Engineer: The target is a FeS cluster biogenesis domain-containing protein from Paenibacillus: MYIHLTDAAAERLSSYDLAEGERFRLVYDAEGCGCAVSGVAALWLTNAPESDEREAQTNVGNVSIAYLQRHEVFFEDRLRLDYNPERRAFRLSSNGQIYGNGIDVIDRRAALRTPADAPR

The starting antibody Fv, with its heavy chain (HC) and light chain (LC) each numbered sequentially, is: VH: EVQLVQSGAEVKKPGASVKVSCKASGYTFLLYIIHWVRQAPGQGLEWIGGINPVFDVPIYRRKFQGRVTMTADTSTSTVYMELSSLRSEDTAVYYCARRHKDSFDYWGQGTLVTVSS VL: DVQVTQSPSSLSASVGDRVTITCRSSQSTDNEWGWNSLSWYLHKPGKAPQLLIYEISKRASGVPDRFSGSGSGTDFTLTISSLQPEDFATYYCMQAYDLVYTFGQGTKVEIK

Predicted complex (target, then binder):
């Protein structure tokens, strides 16, 4: 997966002060009707690694975006991520479609935990 | 076998709307975008727009923005294109086509829409 | 808006002739998107269009070896090495760029 960030998108993501182990993750979010046939593209800020997590290639060295291998089927190989400062939202697209126009960074960071105090 | 089967020919008056259907079979419907292309008599091919059935965010050629609506019904593997405020210039054969690698690899049989008084 | 212009608009040829059709786009495919987005189609009256070439030079499934595509930047070529009776048709190039799909005006290949 290759994601081209516009200057505005790269600047916006760079403005986050990420701790070690924190990352952006492109996800396909199918929550709602309880079926996997309809969902939305979302950008998560997460500190919880996943076993099928992969790094996307990008045009910028200072921004990393991960994705899940199990979600890859819902996305094309080459994507564009743009940021609109007036709307304060991202747009994810390819040559052939818009995945979403009002994508926010969603904070999914869990409190750090040991196995004994971690919820499921 | 990949098939795109479109609804039948339509005759409309100026100012009316038309809704053309495109039923897909022989592949995983949710993995592909369906586009619409038309050809007016004596004219070339003209792209109208496309829709991904998963993300439900259509794209439209600017000249059709405000007159065209594309929708998908995943339960029937069917895409619809509705064109409103019809004019005689909208008389054309309308095709649905499946997108793959920014090209159109499978096409419906075409639907003739005639707009006349 | 992207403009896509084919040349010639029409041509007459005989079976066995080598045919060359050119396509020029106002927008290069060698941009920051970095991928090939030009395709070629054959269209006969009363039939659906048929994909011949995608990604500039790749033949679609079932397309004979006599069809080839080439080019880069803004200039692209479809070549038919030895024209067959079934090849008399109108040919279209198409560029996909930034959520817009643009067909050339078409090239009609007629029997001489």
């Amino acid at each position: 997966m290759y994601i081209h960030l516009t200057d505005a998108a790269a600047e916006r993501l760079s403005s986050y002060d990420l701790a070690e182990g924190e990352r952006f993750r492109l996800v396909y979010d199918a929550e709602g009707c309880g079926c996997a046939v309809s969902g939305v593209a979302a950008l998560w800020l997460t500190n919880a690694p996943e076993s099928d997590e992969r790094e996307a290639q990008t045009n910028v060295g200072n921004v990393s975006i991960a994705y899940l291998q199990r979600h890859e089927v819902f996305f094309e190989d080459r994507l564009r991520l743009d940021y609109n400062p007036e709307r304060r939202a991202f747009r994810l697209s390819s040559n052939g479609q818009i995945y979403g126009n009002g994508i926010d960074v969603i904070d999914r960071r869990a409190a750090l935990r040991t196995p004994a105090d971690a919820p499921r | 076998e990949v098939q795109l089967v479109q609804s039948g020919a339509e005759v409309k008056k100026p100012g009316a709307s038309v809704k053309v259907s495109c039923k897909a079979s022989g592949y995983t419907f949710l993995l592909y975008i369906i586009h619409w292309v038309r050809q007016a008599p004596g004219q070339g091919l003209e792209w109208i727009g496309g829709i991904n059935p998963v993300f439900d965010v259509p794209i439209y050629r600017r000249k059709f923005q405000g007159r065209v609506t594309m929708t998908a019904d995943t339960s029937t593997s069917t895409v619809y294109m509705e064109l409103s405020s019809l004019r005689s210039e909208d008389t054309a054969v309308y095709y649905c086509a499946r997108r793959h690698k920014d090209s159109f690899d499978y096409w419906g049989q075409g639907t003739l829409v005639t707009v006349s008084s | 808006d992207v403009q896509v212009t084919q040349s010639p608009s029409s041509l007459s040829a005989s079976v066995g002739d080598r045919v060359t059709i050119t396509c020029r786009s106002s927008q290069s495919t060698d941009n920051e998107w970095g991928w090939n987005s030009l395709s070629w189609y054959l269209h006969k009256p009363g039939k659906a269009p048929q994909l011949l070439i995608y990604e500039i030079s790749k033949r679609a499934s079932g397309v004979p070896d006599r069809f080839s595509g080439s080019g880069s930047g803004t200039d692209f070529t479809l070549t038919i090495s030895s024209l067959q009776p079934e090849d008399f048709a109108t040919y279209y190039c198409m560029q996909a760029y930034d959520l817009v799909y643009t067909f050339g005006q078409g090239t009609k290949v007629e029997i001489k």

Analyst: Every structure and binding effect we discuss is computed rather than measured.

Engineer: Round one is LC W35K, in CDR-L1. Which binds more strongly, the variant or the start?

Analyst: The variant is predicted to be stronger and becomes the current lead. The tryptophan rests against target R78 and N95, whereas the lysine finds no stable partner. However, nearby LC W33 gains a backbone hydrogen bond to target R78 and contacts with target L79 and N95. Removing one bulky ring may let the other settle in.

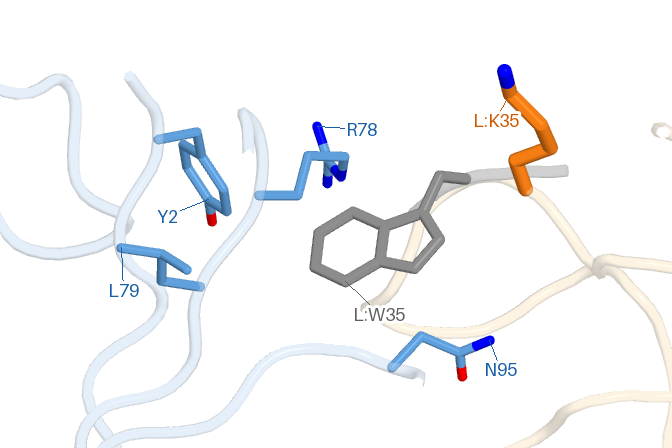
LC W35K beside target Y2, R78, L79 and N95, with the old side chain gray, the new one orange and target residues blue. Here and below, any dashes link polar atoms that lie close in one sampled model; the discussion ignores those that don't recur across predictions.

Engineer: Should I prioritize LC D98Q, in CDR-L3?

Analyst: No, predicted binding falls. The aspartate forms a salt bridge with target R80, which neutral glutamine cannot replace. Some backbone bonding to target N95 also goes, as does the contact between LC W33 and target L79. The negative charge probably helps anchor this region.

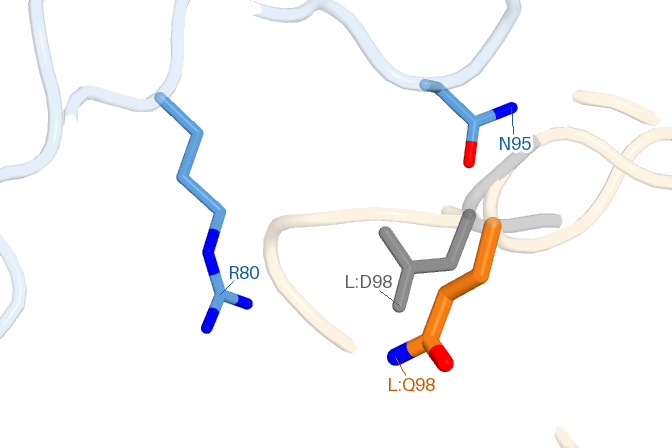
LC D98Q with target R80 and N95.

Engineer: What would you expect from LC A96H, in the same loop?

Analyst: Expect weaker binding, most likely. Alanine makes a backbone hydrogen bond to target N95. Histidine bonds to that residue's backbone and presses against it, but LC D98 loses a hydrogen bond to it and LC Y101 leaves target G96. The ring seems to make its contacts at its neighbors' expense.

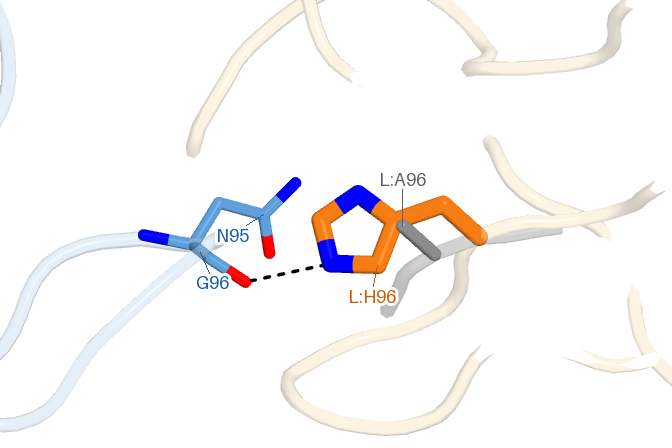
LC A96H with target N95 and G96.

Engineer: Is LC A96Y predicted to bind more strongly than the current lead?

Analyst: No, it is predicted to bind far more weakly. The variant cannot be placed reliably on the target, so I can't say what becomes of the backbone bond to target N95. A large aromatic ring may simply not fit here.

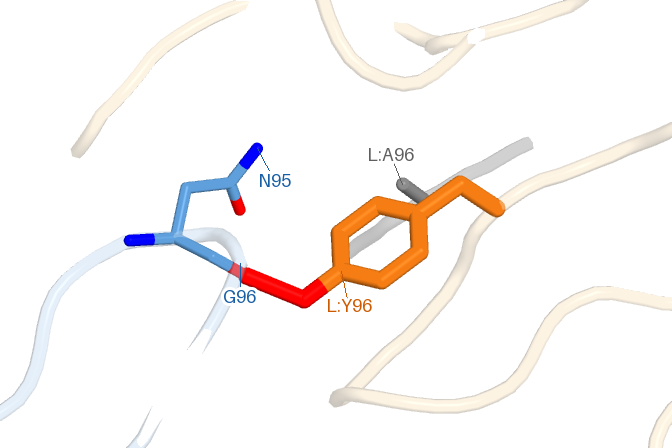
LC A96Y with target N95 and G96.

Engineer: How does HC L30V, in CDR-H1, rank against the current lead?

Analyst: They look equivalent in the predictions, so leucine stays. Both side chains lie against target V37, suggesting that a shorter hydrophobic group serves this contact equally well.

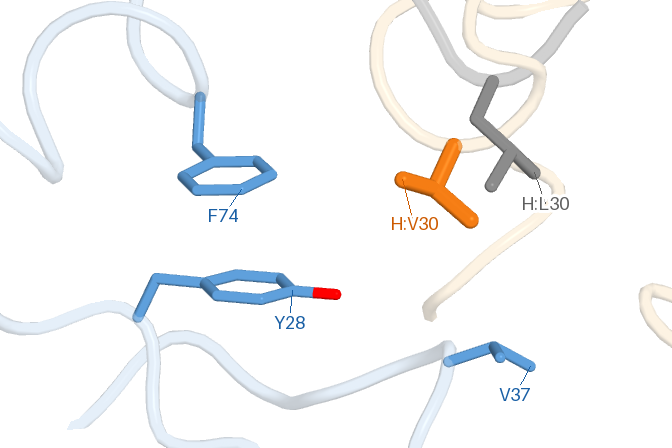
HC L30V near target Y28, V37 and F74.

Engineer: Does HC I33D, also in CDR-H1, deserve priority?

Analyst: Yes, predicted binding rises, and the mutation joins the current lead. Isoleucine and aspartate both sit against target Q97, so the contacts don't explain the gain. A polar side chain might suit that glutamine's surroundings better, but no new hydrogen bond appears.

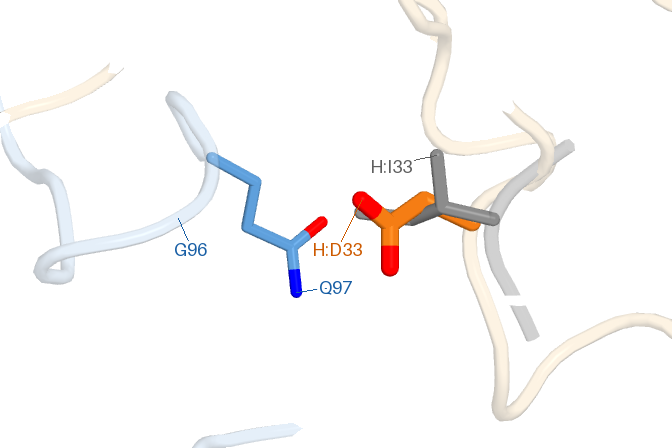
HC I33D beside target G96 and Q97.

Engineer: What should I expect if LC L99F goes into CDR-L3?

Analyst: Weaker binding is expected, so leucine remains. It lies across target G96, Q97 and I98, with a main-chain hydrogen bond to target N95. Phenylalanine keeps all that and also reaches target R91 and S93. The contacts give no clear reason for the loss, but touching more of the target need not mean fitting it better.

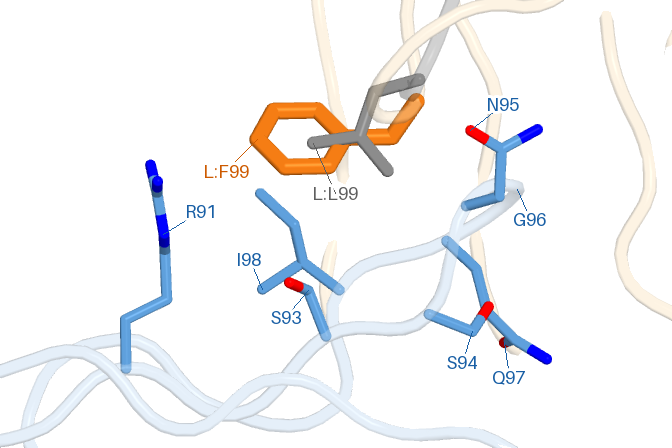
LC L99F with target R91 and the stretch from S93 to I98.

Engineer: Is LC S37T, in CDR-L1, predicted to strengthen binding?

Analyst: No, computed binding is much weaker. Serine only grazes target N95, and threonine holds no lasting contact. Elsewhere, LC E32 loses its salt bridge to target R80, while LC W33 leaves target S94 and touches target H4. The added methyl group may shift how the whole loop sits.

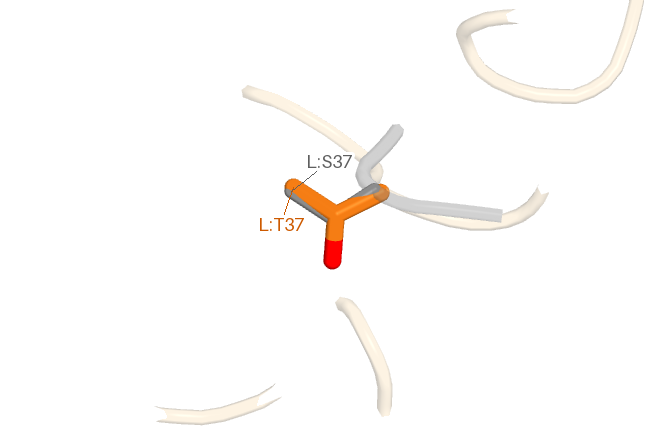
LC S37T, with the old binder laid onto the new pose and no target residue close enough to be drawn.

Engineer: Rank HC D102R, in CDR-H3, against the current lead.

Analyst: The current lead is predicted to bind far more strongly. The aspartate sits near target E76, a like charge, so reversing it might look attractive. But it also hydrogen-bonds to target N95, and long, positive arginine is probably a poor substitute there. That remains an inference, since the variant has no dependable modelled position.

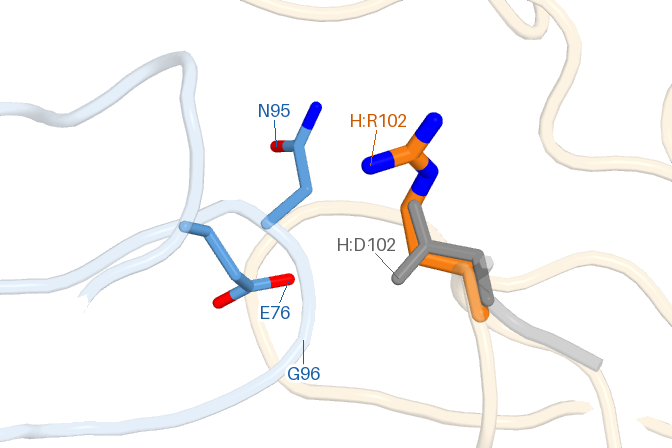
HC D102R with target E76, N95 and G96.

Engineer: Should LC S37N be among the binders I make first?

Analyst: No, predicted binding drops sharply. Serine's light touch on target N95 gives way to a complex too uncertain to interpret. Together with the threonine round, this suggests that the position needs a very small side chain, and polarity alone is not enough.

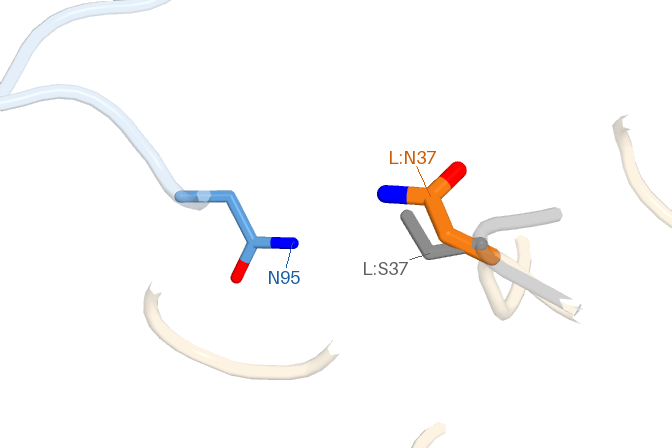
LC S37N near target N95, with the variant laid onto the earlier design's pose.

Engineer: What would you expect with LC A96V?

Analyst: Expect stronger binding, probably, and this becomes the current lead. Valine keeps alanine's backbone hydrogen bond to target N95 and adds packing against it. LC K35, from round one, also gains a salt bridge to target E76. A compact branched group seems to fill a space that histidine and tyrosine overcrowd.

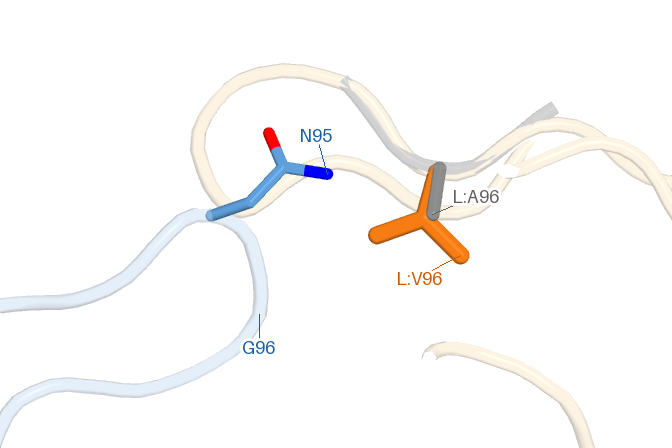
LC A96V with target N95 and G96.

Engineer: Is HC R99Y, in CDR-H3, predicted to bind more tightly?

Analyst: No, the prediction is far weaker binding. Arginine forms a salt bridge with target E76 and touches target G96. Tyrosine merely leans on that glutamate, and HC N52 loses its packing against target Q97. Losing the charge pair is the likely cost, especially with acidic HC D102 also near target E76.

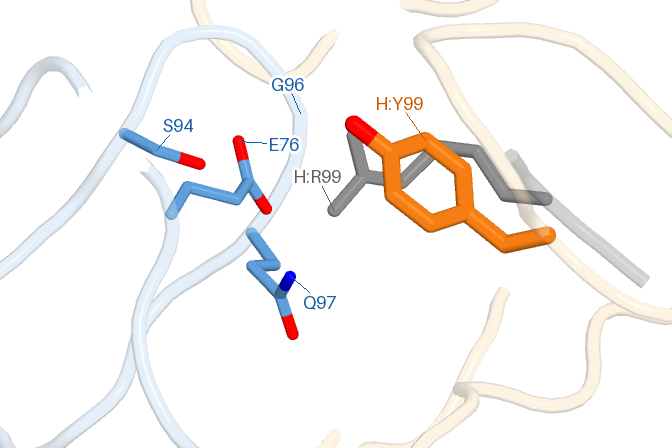
HC R99Y with target E76, S94, G96 and Q97.

Engineer: Which binds more strongly, the current lead or its CDR-H2 variant HC V54L?

Analyst: Neither; they are predicted to be comparable, so the mutation is not kept. Valine contacts target Y28, and leucine extends to target F74 as well. Extra hydrophobic bulk apparently buys little here.

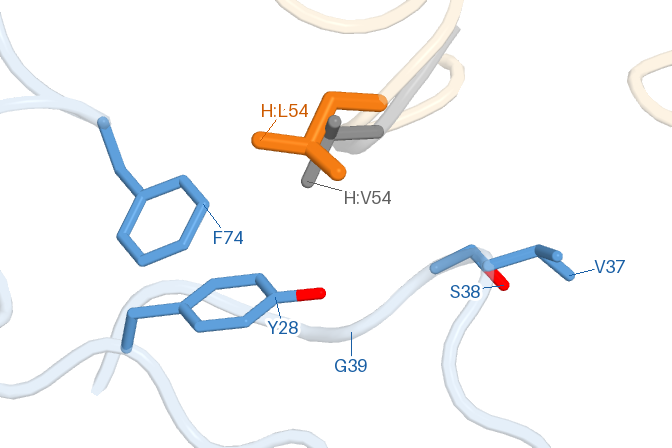
HC V54L among target Y28, V37, S38, G39 and F74.

Engineer: Should I prioritize HC V54G?

Analyst: Yes, predicted binding rises, and it enters the current lead. Valine's packing against target Y28 gives way to a backbone hydrogen bond to that residue and a main-chain pairing with target G39. Framework residue HC T74 gains a hydrogen bond to the backbone of target A36, and LC D98 gains a main-chain bond to target N95. With no side chain and greater flexibility, glycine may let the loop come close enough to use its backbone.

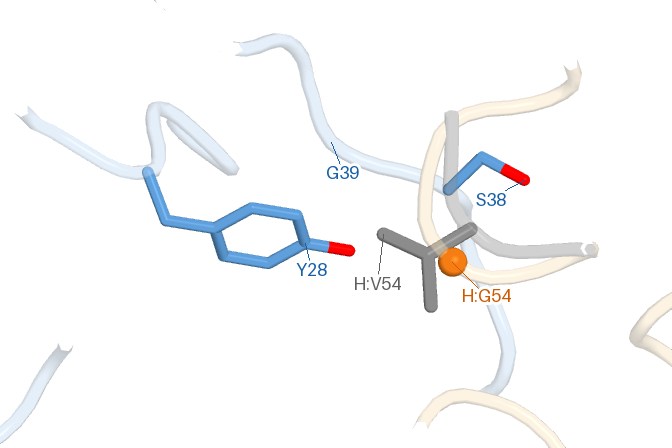
HC V54G with target Y28, S38 and G39.

Engineer: Which design ranks best overall?

Analyst: The one carrying LC W35K, LC A96V, HC I33D and HC V54G. It is predicted to bind far more strongly than the start, with a confidently modelled interface. Its sequence is: VH: EVQLVQSGAEVKKPGASVKVSCKASGYTFLLYDIHWVRQAPGQGLEWIGGINPGFDVPIYRRKFQGRVTMTADTSTSTVYMELSSLRSEDTAVYYCARRHKDSFDYWGQGTLVTVSS VL: DVQVTQSPSSLSASVGDRVTITCRSSQSTDNEWGKNSLSWYLHKPGKAPQLLIYEISKRASGVPDRFSGSGSGTDFTLTISSLQPEDFATYYCMQVYDLVYTFGQGTKVEIK

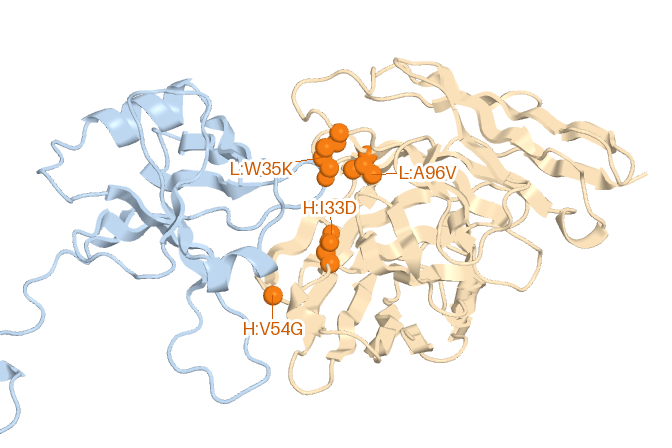
The whole final complex, with the target pale blue, the binder pale orange and side chains that differ from the start as orange spheres.

Engineer: What does this target want from a binder?

Analyst: The predictions favor a close fit around the target loop from N95 to I98. Target N95 takes hydrogen bonds from HC D102 and from LC S37, V96, D98 and L99, often through backbone atoms. Modest size suits this region: serine at LC 37, valine at LC 96 and leucine at LC 99. Aspartate is also preferred to isoleucine at HC 33, for unclear reasons.

They favor complementary charges too, with HC R99 and LC K35 facing target E76, and LC E32 and D98 facing target R80, against which LC W33 also lies. On the hydrophobic patch around target Y28 and F74, HC F55 supplies broad aromatic contact, though no round tests it. Beside it, HC 54 does best as glycine, while HC 30 accepts leucine or valine.

The predictions argue against rings at LC 96 or LC 99, tryptophan at LC 35, enlarging LC S37, putting arginine at HC 102, and giving up the salt bridges of HC R99 or LC D98.